Designing a helical minibinder for ribosomal protein uL10

The starting design is a 79-residue minibinder that lays two helices against a largely hydrophobic surface of its target, large ribosomal subunit protein uL10 from Clostridia.

Target sequence: MPTREKEIIVEELTDKFSNAKSAVLTDYCGLDVETMTELRAKLREAGVDYKVVKNTLARLAAKKAEYDEVDDYLTGPTAIAFSDEDPVAPAKVLADFAEEHEELEIKAGILQGSLIGQEQLDSLADIPPREELIAQVLRKMKAPVNGLVNALNDPLKSLAHVLNAIKEEKEE

Starting design: SIEIIKKIIETIIKMIELVIERIILMKQLIATIEIHKKEPSEETEEKAYELALQIYINGIMFDANQNKLKRLIEEAKNQ

Here is the predicted structure of the unmutated complex.
């Protein structure tokens, strides 16, 4: 049976996962104490809570928060940056820091209920300045609504394909 | 398995929700910009930025779920 102390840690991590607008999983192996202190200060300035976690406890917390997919990334020395308010801040600060400190490895992220990989984290960290952001979004609005509907067409066809394959297997 | 099919369905539902949300956010952004053109204010400027940011983030989430769906479908085919 887990100890009372471990149960409290799991409940705290579960709350962090559930309340976070974003979280970024990192491997801090190779960061010295001075560099780690600098990173914590930068994250704190941005309102981001950076926690070193025991992978077994984080795995339990993530399962309770319905983020089972992070299991694959909970290996090695793991620290997680949580943000309740700004979904961009963890990705931005960590990406900027990693450019100067190759030892920091960004593994994966969670963005408002979705697991995101490195490509998505790069996009999140590289948000355009205010005026350019609005312009980019408005330019994309000229795309026809059919473009958005067509983005769903392939997923629906793929689902039908999978269901047919399962049906044929059962009828043998 | 049944679990893979459940995950696929859940992912498609999430993608549909994201598309609906994007349409709503776009309509709100257009309305906010029209108000700002007639009567510029810090409030409408900040609202437009917040909406544009939400639309940008929505796009990131959609791409991530699209990648997840591709992976799940390949996994289901290989069972």
């Amino acid at each position: 049976m887990p100890t009372r102390e471990k149960e409290i840690i799991v409940e705290e991590l579960t709350d962090k996962f559930s309340n976070a607008k974003s979280a970024v999983l990192t491997d801090y192996c190779g960061l010295d104490v001075e560099t780690m202190t600098e990173l914590r200060a930068k994250l704190r300035e941005a309102g981001v809570d950076y926690k070193v976690v025991k992978n077994t406890l984080a795995r339990l917390a993530a399962k309770k928060a319905e983020y089972d997919e992070v299991d694959d990334y909970l290996t090695g020395p793991t620290a997680i940056a949580f943000s309740d308010e700004d979904p961009v801040a963890p990705a931005k600060v960590l990406a900027d820091f990693a450019e100067e400190h190759e030892e920091l490895e960004i593994k994966a992220g969670i963005l408002q209920g979705s697991l995101i990989g490195q490509e998505q984290l790069d996009s999140l960290a590289d948000i355009p300045p205010r005026e350019e952001l609005i312009a980019q979004v408005l330019r994309k609005m000229k795309a026809p609504v059919n473009g958005l509907v067509n983005a769903l067409n392939d997923p629906l066809k793929s689902l039908a394909h999978v269901l047919n394959a399962i049906k044929e297997e059962k009828e043998e | 398995s049944i679990e893979i099919i459940k995950k696929i369905i859940e992912t498609i539902i999430k993608m549909i929700e994201l598309v609906i949300e994007r349409i709503i956010l776009m309509k709100q952004l257009i309305a906010t910009i029209e108000i700002h053109k007639k009567e510029p204010s810090e409030e409408t400027e900040e609202k437009a930025y917040e909406l544009a940011l939400q639309i940008y983030i929505n796009g990131i989430m959609f791409d991530a779920n699209q990648n997840k769906l591709k992976r799940l479908i390949e996994e289901a085919k290989n069972q």

The binder's first helix runs isoleucines and other nonpolar side chains along the target from Leu138 to Ile166. The second reaches the target's Leu111, Leu124 and Leu133 and forms salt bridges with its Arg130 and Glu69. All structures and binding effects here are computed and would need confirming by experiment. Each design is made from and compared with the parent sequence, the best so far, initially the starting design.

Design 1. Problem: What do I5E and L29G do to binding? Solution: Predicted binding holds steady, so the parent sequence stays. Binder Glu5 keeps touching target Ile166 but leaves Leu163 and sits near the like-charged Glu169, while binder Gly29 lets go of target Leu138. These first-helix contacts seem dispensable, perhaps because others form along that helix.

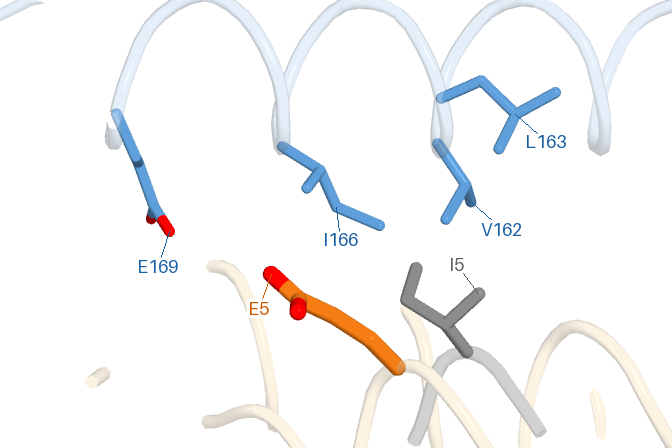
The I5E replacement, with the old side chain gray, the new one orange, and target Leu163, Ile166 and Glu169 blue. The close-ups each come from a single predicted structure, whose polar contacts are dashed; the description keeps to bonds found in a majority of the models.

Design 2. Problem: Is A52V with L69G an upgrade over the parent sequence? Solution: No, it is a large predicted downgrade and is dropped. Binder Val52 adds target Val137 to alanine's partners, Leu133 and Ile134, while binder Gly69 loses target Pro155. Valine may crowd its site or glycine may loosen the second helix; the pairing cannot tell us which.

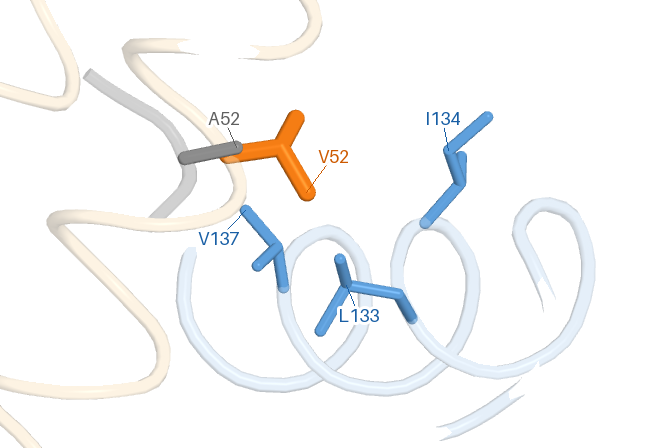
A52V beside target Leu133, Ile134 and Val137.

Design 3. Problem: Is the variant with V19L and K77E predicted to be the better binder? Solution: No, it is predicted comparable and is not kept. Binder position 19 trades target Leu148 for Ala151 while holding Leu152, apparently an even hydrophobic exchange. Near the binder's end, Glu77 only grazes target Val162, where lysine has no lasting contact.

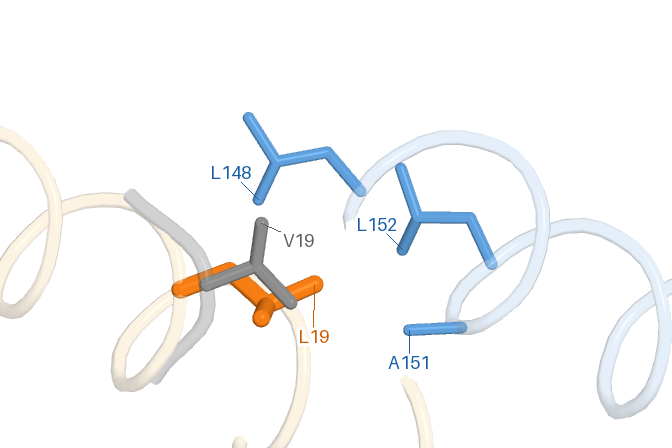
V19L with target Leu148, Ala151 and Leu152.

Design 4. Problem: After A48G and F62V, does the binder attach better? Solution: No, it is modelled to attach about as before, and the parent sequence stands. Binder position 48 skims target Ile134 either way. Shortening binder Phe62 removes its contact with target Ala151, which suggests that the ring contributes little.

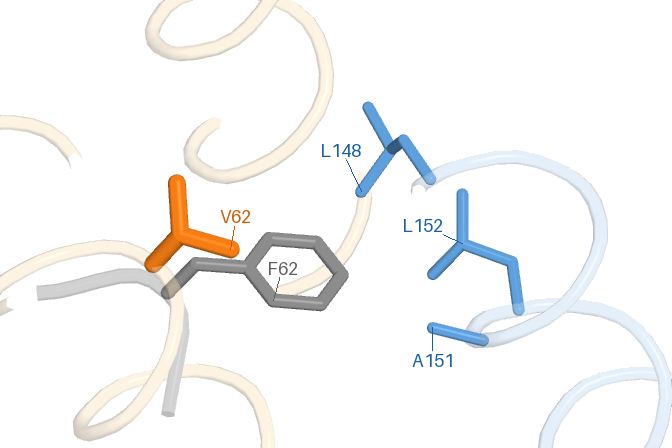
F62V with target Leu148, Ala151 and Leu152.

Design 5. Problem: Before I12D and I73H go on the order sheet, do they hurt binding? Solution: No, they are predicted to be essentially neutral, and the parent sequence is unchanged. Binder Asp12 keeps target Pro155, loses Leu159 and approaches the like-charged Asp154. Binder His73 leaves target Ser158 and Val162 to hydrogen-bond with that same aspartate, possibly offsetting the repulsion.

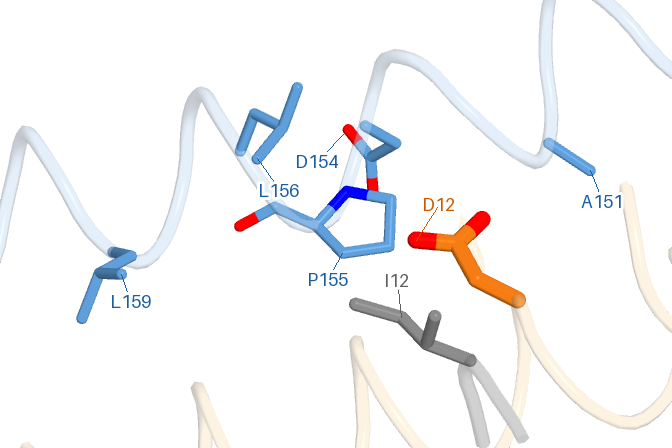
I12D with target Asp154, Pro155 and Leu159.

Design 6. Problem: What do A48T and L53D do to binding? Solution: They weaken predicted binding and are discarded. Binder Thr48 meets target Ile134 more fully than alanine does, but binder Asp53 scarcely reaches target Ile127 and Leu133, which leucine covers. Putting a charge beside this hydrophobic patch is the likelier cause, though it is not tested alone.

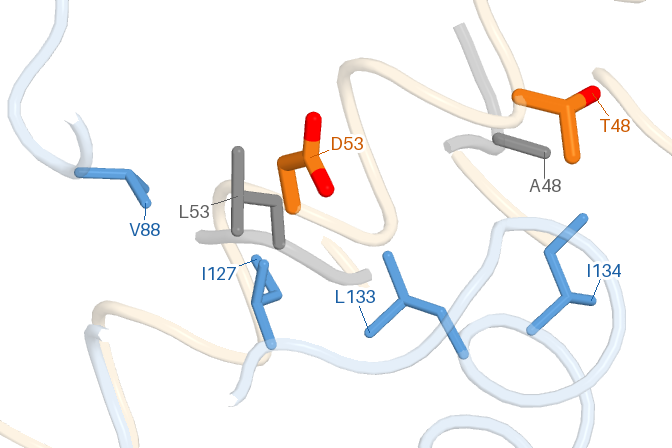
L53D and A48T with target Ile127, Leu133 and Ile134.

Design 7. Problem: Is M61E with K77H an upgrade for binding? Solution: No, it is a predicted sideways move and is not adopted. Like methionine, binder Glu61 lies against target Leu111, and it adds hydrogen bonds to Gln112 and Ser114. Binder His77 gains contact with target Val162. The cost of stripping water from glutamate may cancel these gains.

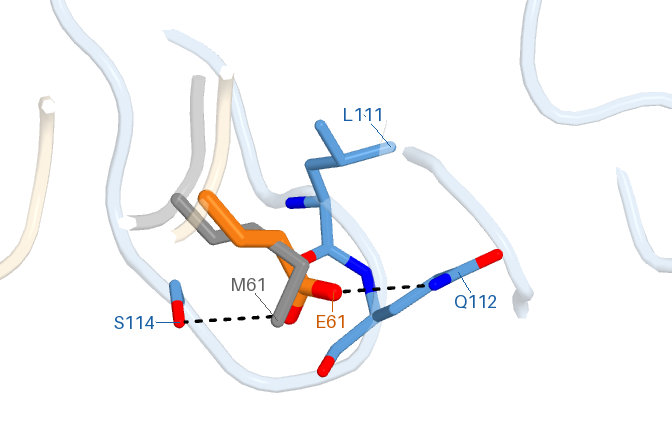
M61E with target Leu111, Gln112 and Ser114.

Design 8. Problem: Is the variant with Y49W and A64Q predicted to bind better? Solution: No, it is predicted worse and is set aside. Binder Trp49 keeps target Arg130 but loses Leu133. Binder Gln64 retains target Ile116 and Gln120 and hydrogen-bonds to the Leu115 backbone, while neighbouring binder Asn65 loses its bond to target Ser114. Either larger side chain could be disturbing the fit.

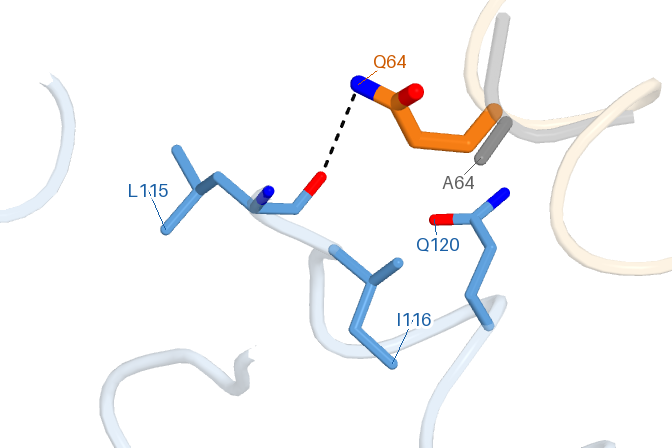
A64Q with target Leu115, Ile116 and Gln120.

Design 9. Problem: Would you say the binder attaches better after Y56V and M61Y? Solution: No, it is expected to attach far less well, so neither is kept. Binder Val56 still touches target Ile127 and Leu133 but lacks tyrosine's contact with Pro128 and hydrogen bond to the Ser123 backbone. Binder Tyr61 leaves target Leu111 and Gln112 to bond with Ser114. Losing either anchor could explain the decline.

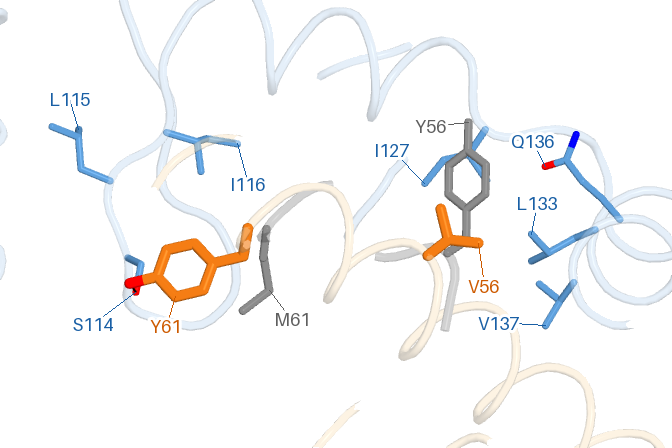
Y56V and M61Y with target Ser114, Ile127 and Leu133.

Design 10. Problem: Before we order A48Q with K68S, does the pair hurt binding? Solution: No, its computed effect is essentially neutral, and the parent sequence remains. Binder Gln48, like alanine, only brushes target Ile134. Binder Ser68 gives up lysine's salt bridge to target Glu69, which seems to be worth little, as is common where water competes for the charges.

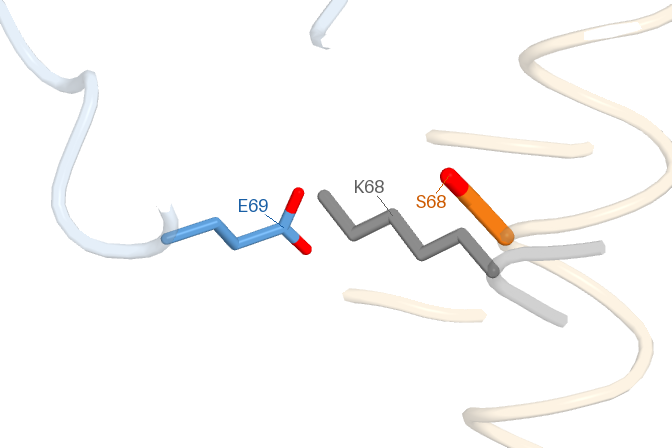
K68S with target Glu69.

Design 11. Problem: What do A64S and L69F do to binding? Solution: They are predicted to weaken it and are left behind. Binder Ser64 adds a hydrogen bond to the target's Leu115 backbone, and binder Phe69 reaches target Ser158 as well as Pro155. The contacts do not explain the loss, although this design and design 8 together hint that position 64 prefers alanine to polar residues.

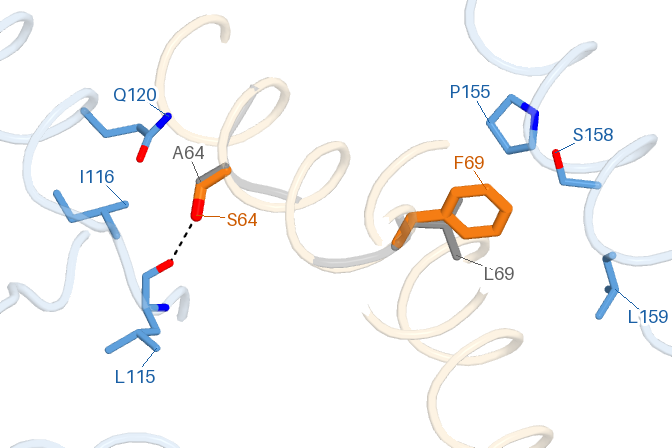
A64S and L69F with target Leu115, Ile116, Pro155 and Ser158.

Design 12. Problem: Is I16V with R22A an upgrade over the parent sequence? Solution: No, the prediction is a sideways move, and neither is carried forward. Binder position 16 shifts from target Leu152 to Leu148, plausibly an equal trade. Binder position 22 has no persistent partner as either arginine or alanine.

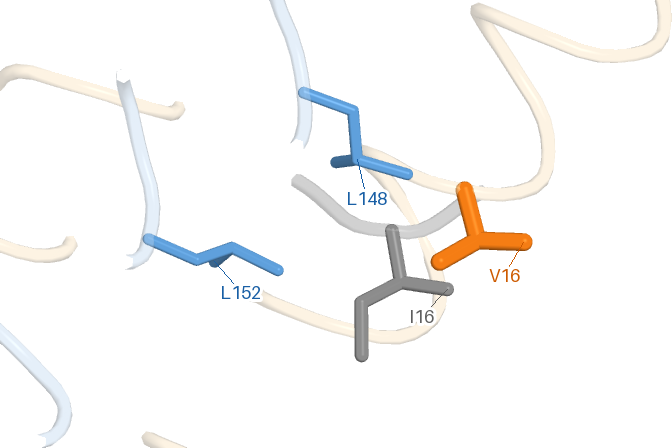
I16V with target Leu148 and Leu152.

Design 13. Problem: Is the variant with I57L and M61R predicted to be the better binder? Solution: Yes, it is predicted better and becomes the parent sequence. Binder Leu57 keeps isoleucine's contacts with target Pro87 and Leu111. Binder Arg61 stays against target Leu111 and hydrogen-bonds to the side chain and backbone of Gln112, which binder Gln54 now bonds with too. Arginine's long stem and hydrogen-donating tip seem suited to this strand and loop, though Leu57 may share the credit.

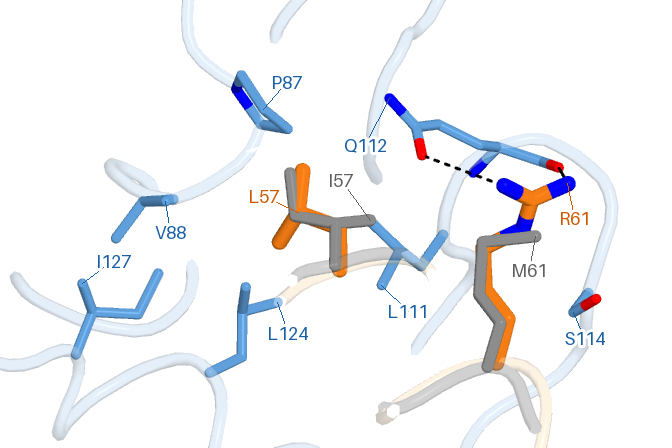
I57L and M61R with target Pro87, Leu111, Gln112 and Ser114.

Design 14. Problem: Does the binder attach better after I55Y and I60Y? Solution: No, it is modelled to attach less well, so design 13 remains the parent sequence. Binder Tyr55 reaches target Met141 as well as Val137. Binder Tyr60 leaves target Leu111 and hydrogen-bonds to Ser123, whose backbone loses its bond with binder Tyr56. The bulkier rings may be displacing better interactions.

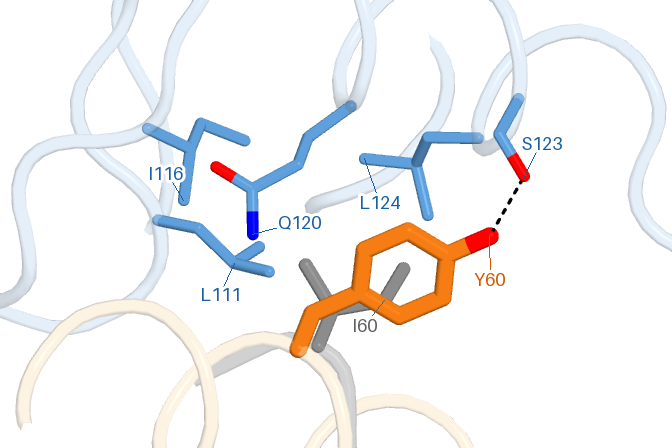
I60Y with target Leu111, Gln120, Ser123 and Leu124.

Design 15. Problem: Before D63S and N65Y go on the order sheet, do they hurt binding? Solution: No, they are predicted to help, and both are kept. Binder Ser63 hydrogen-bonds to target Gln120, which aspartate hardly reaches. Binder Tyr65 preserves asparagine's bond to target Ser114 and also rests against that residue, while binder Asn67 gains a bond to target Glu119. Removing a charge, adding contact surface or both may be responsible.

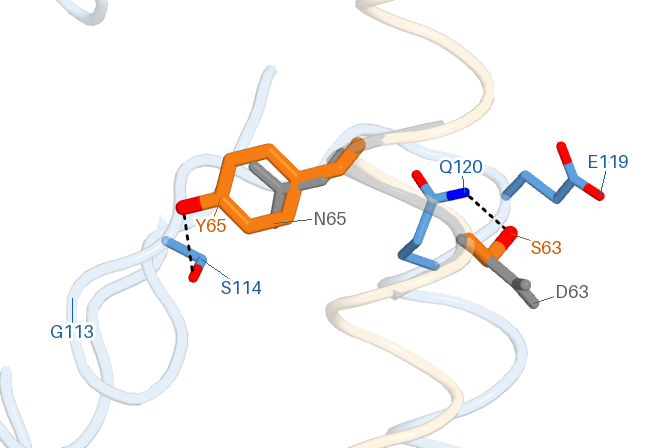
N65Y and D63S with target Ser114, Glu119 and Gln120.

The best design overall is design 15, which carries I57L, M61R, D63S and N65Y. It is predicted to bind better than the starting design, with a confidently modelled interface.

Final sequence: SIEIIKKIIETIIKMIELVIERIILMKQLIATIEIHKKEPSEETEEKAYELALQIYLNGIRFSAYQNKLKRLIEEAKNQ

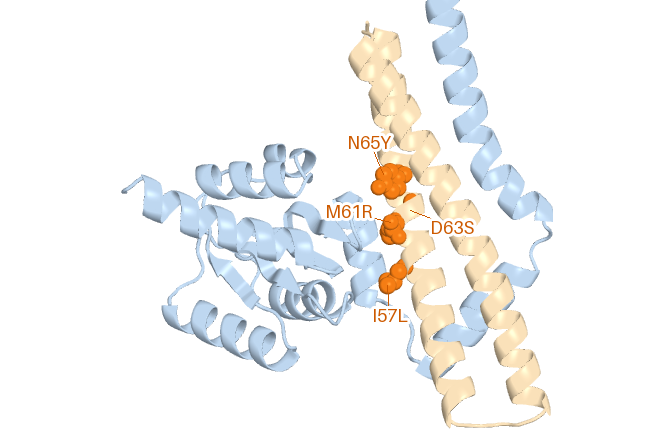
The whole final complex, with the target pale blue, the binder pale orange and the side chains that differ from the start as orange spheres.

For this target, the predictions favor a hydrophobic second helix edged with hydrogen bonds. Binder Tyr49, Ala52, Leu53 and Tyr56 cover the patch around target Leu133, with Tyr56 also bonding to the Ser123 backbone, while aliphatic binder residues at 57 and 60 meet target Leu111. The gains come beside the target's Gln112 to Gln120 stretch, from binder Arg61 paired with Leu57 and Ser63 paired with Tyr65. The first helix supplies nonpolar contacts but tolerates the replacements tried, as do binder positions 62, 68, 73 and 77.

Because every replacement comes in a pair, the cautions are inferences. On the binder, the predictions argue against a charge at 53, a short side chain at 56, bulky rings at 55 and 60, polar replacements for Ala64, and glycine or phenylalanine in place of Leu69. Trp49, Val52 and Tyr61 also appear only in designs predicted to bind worse.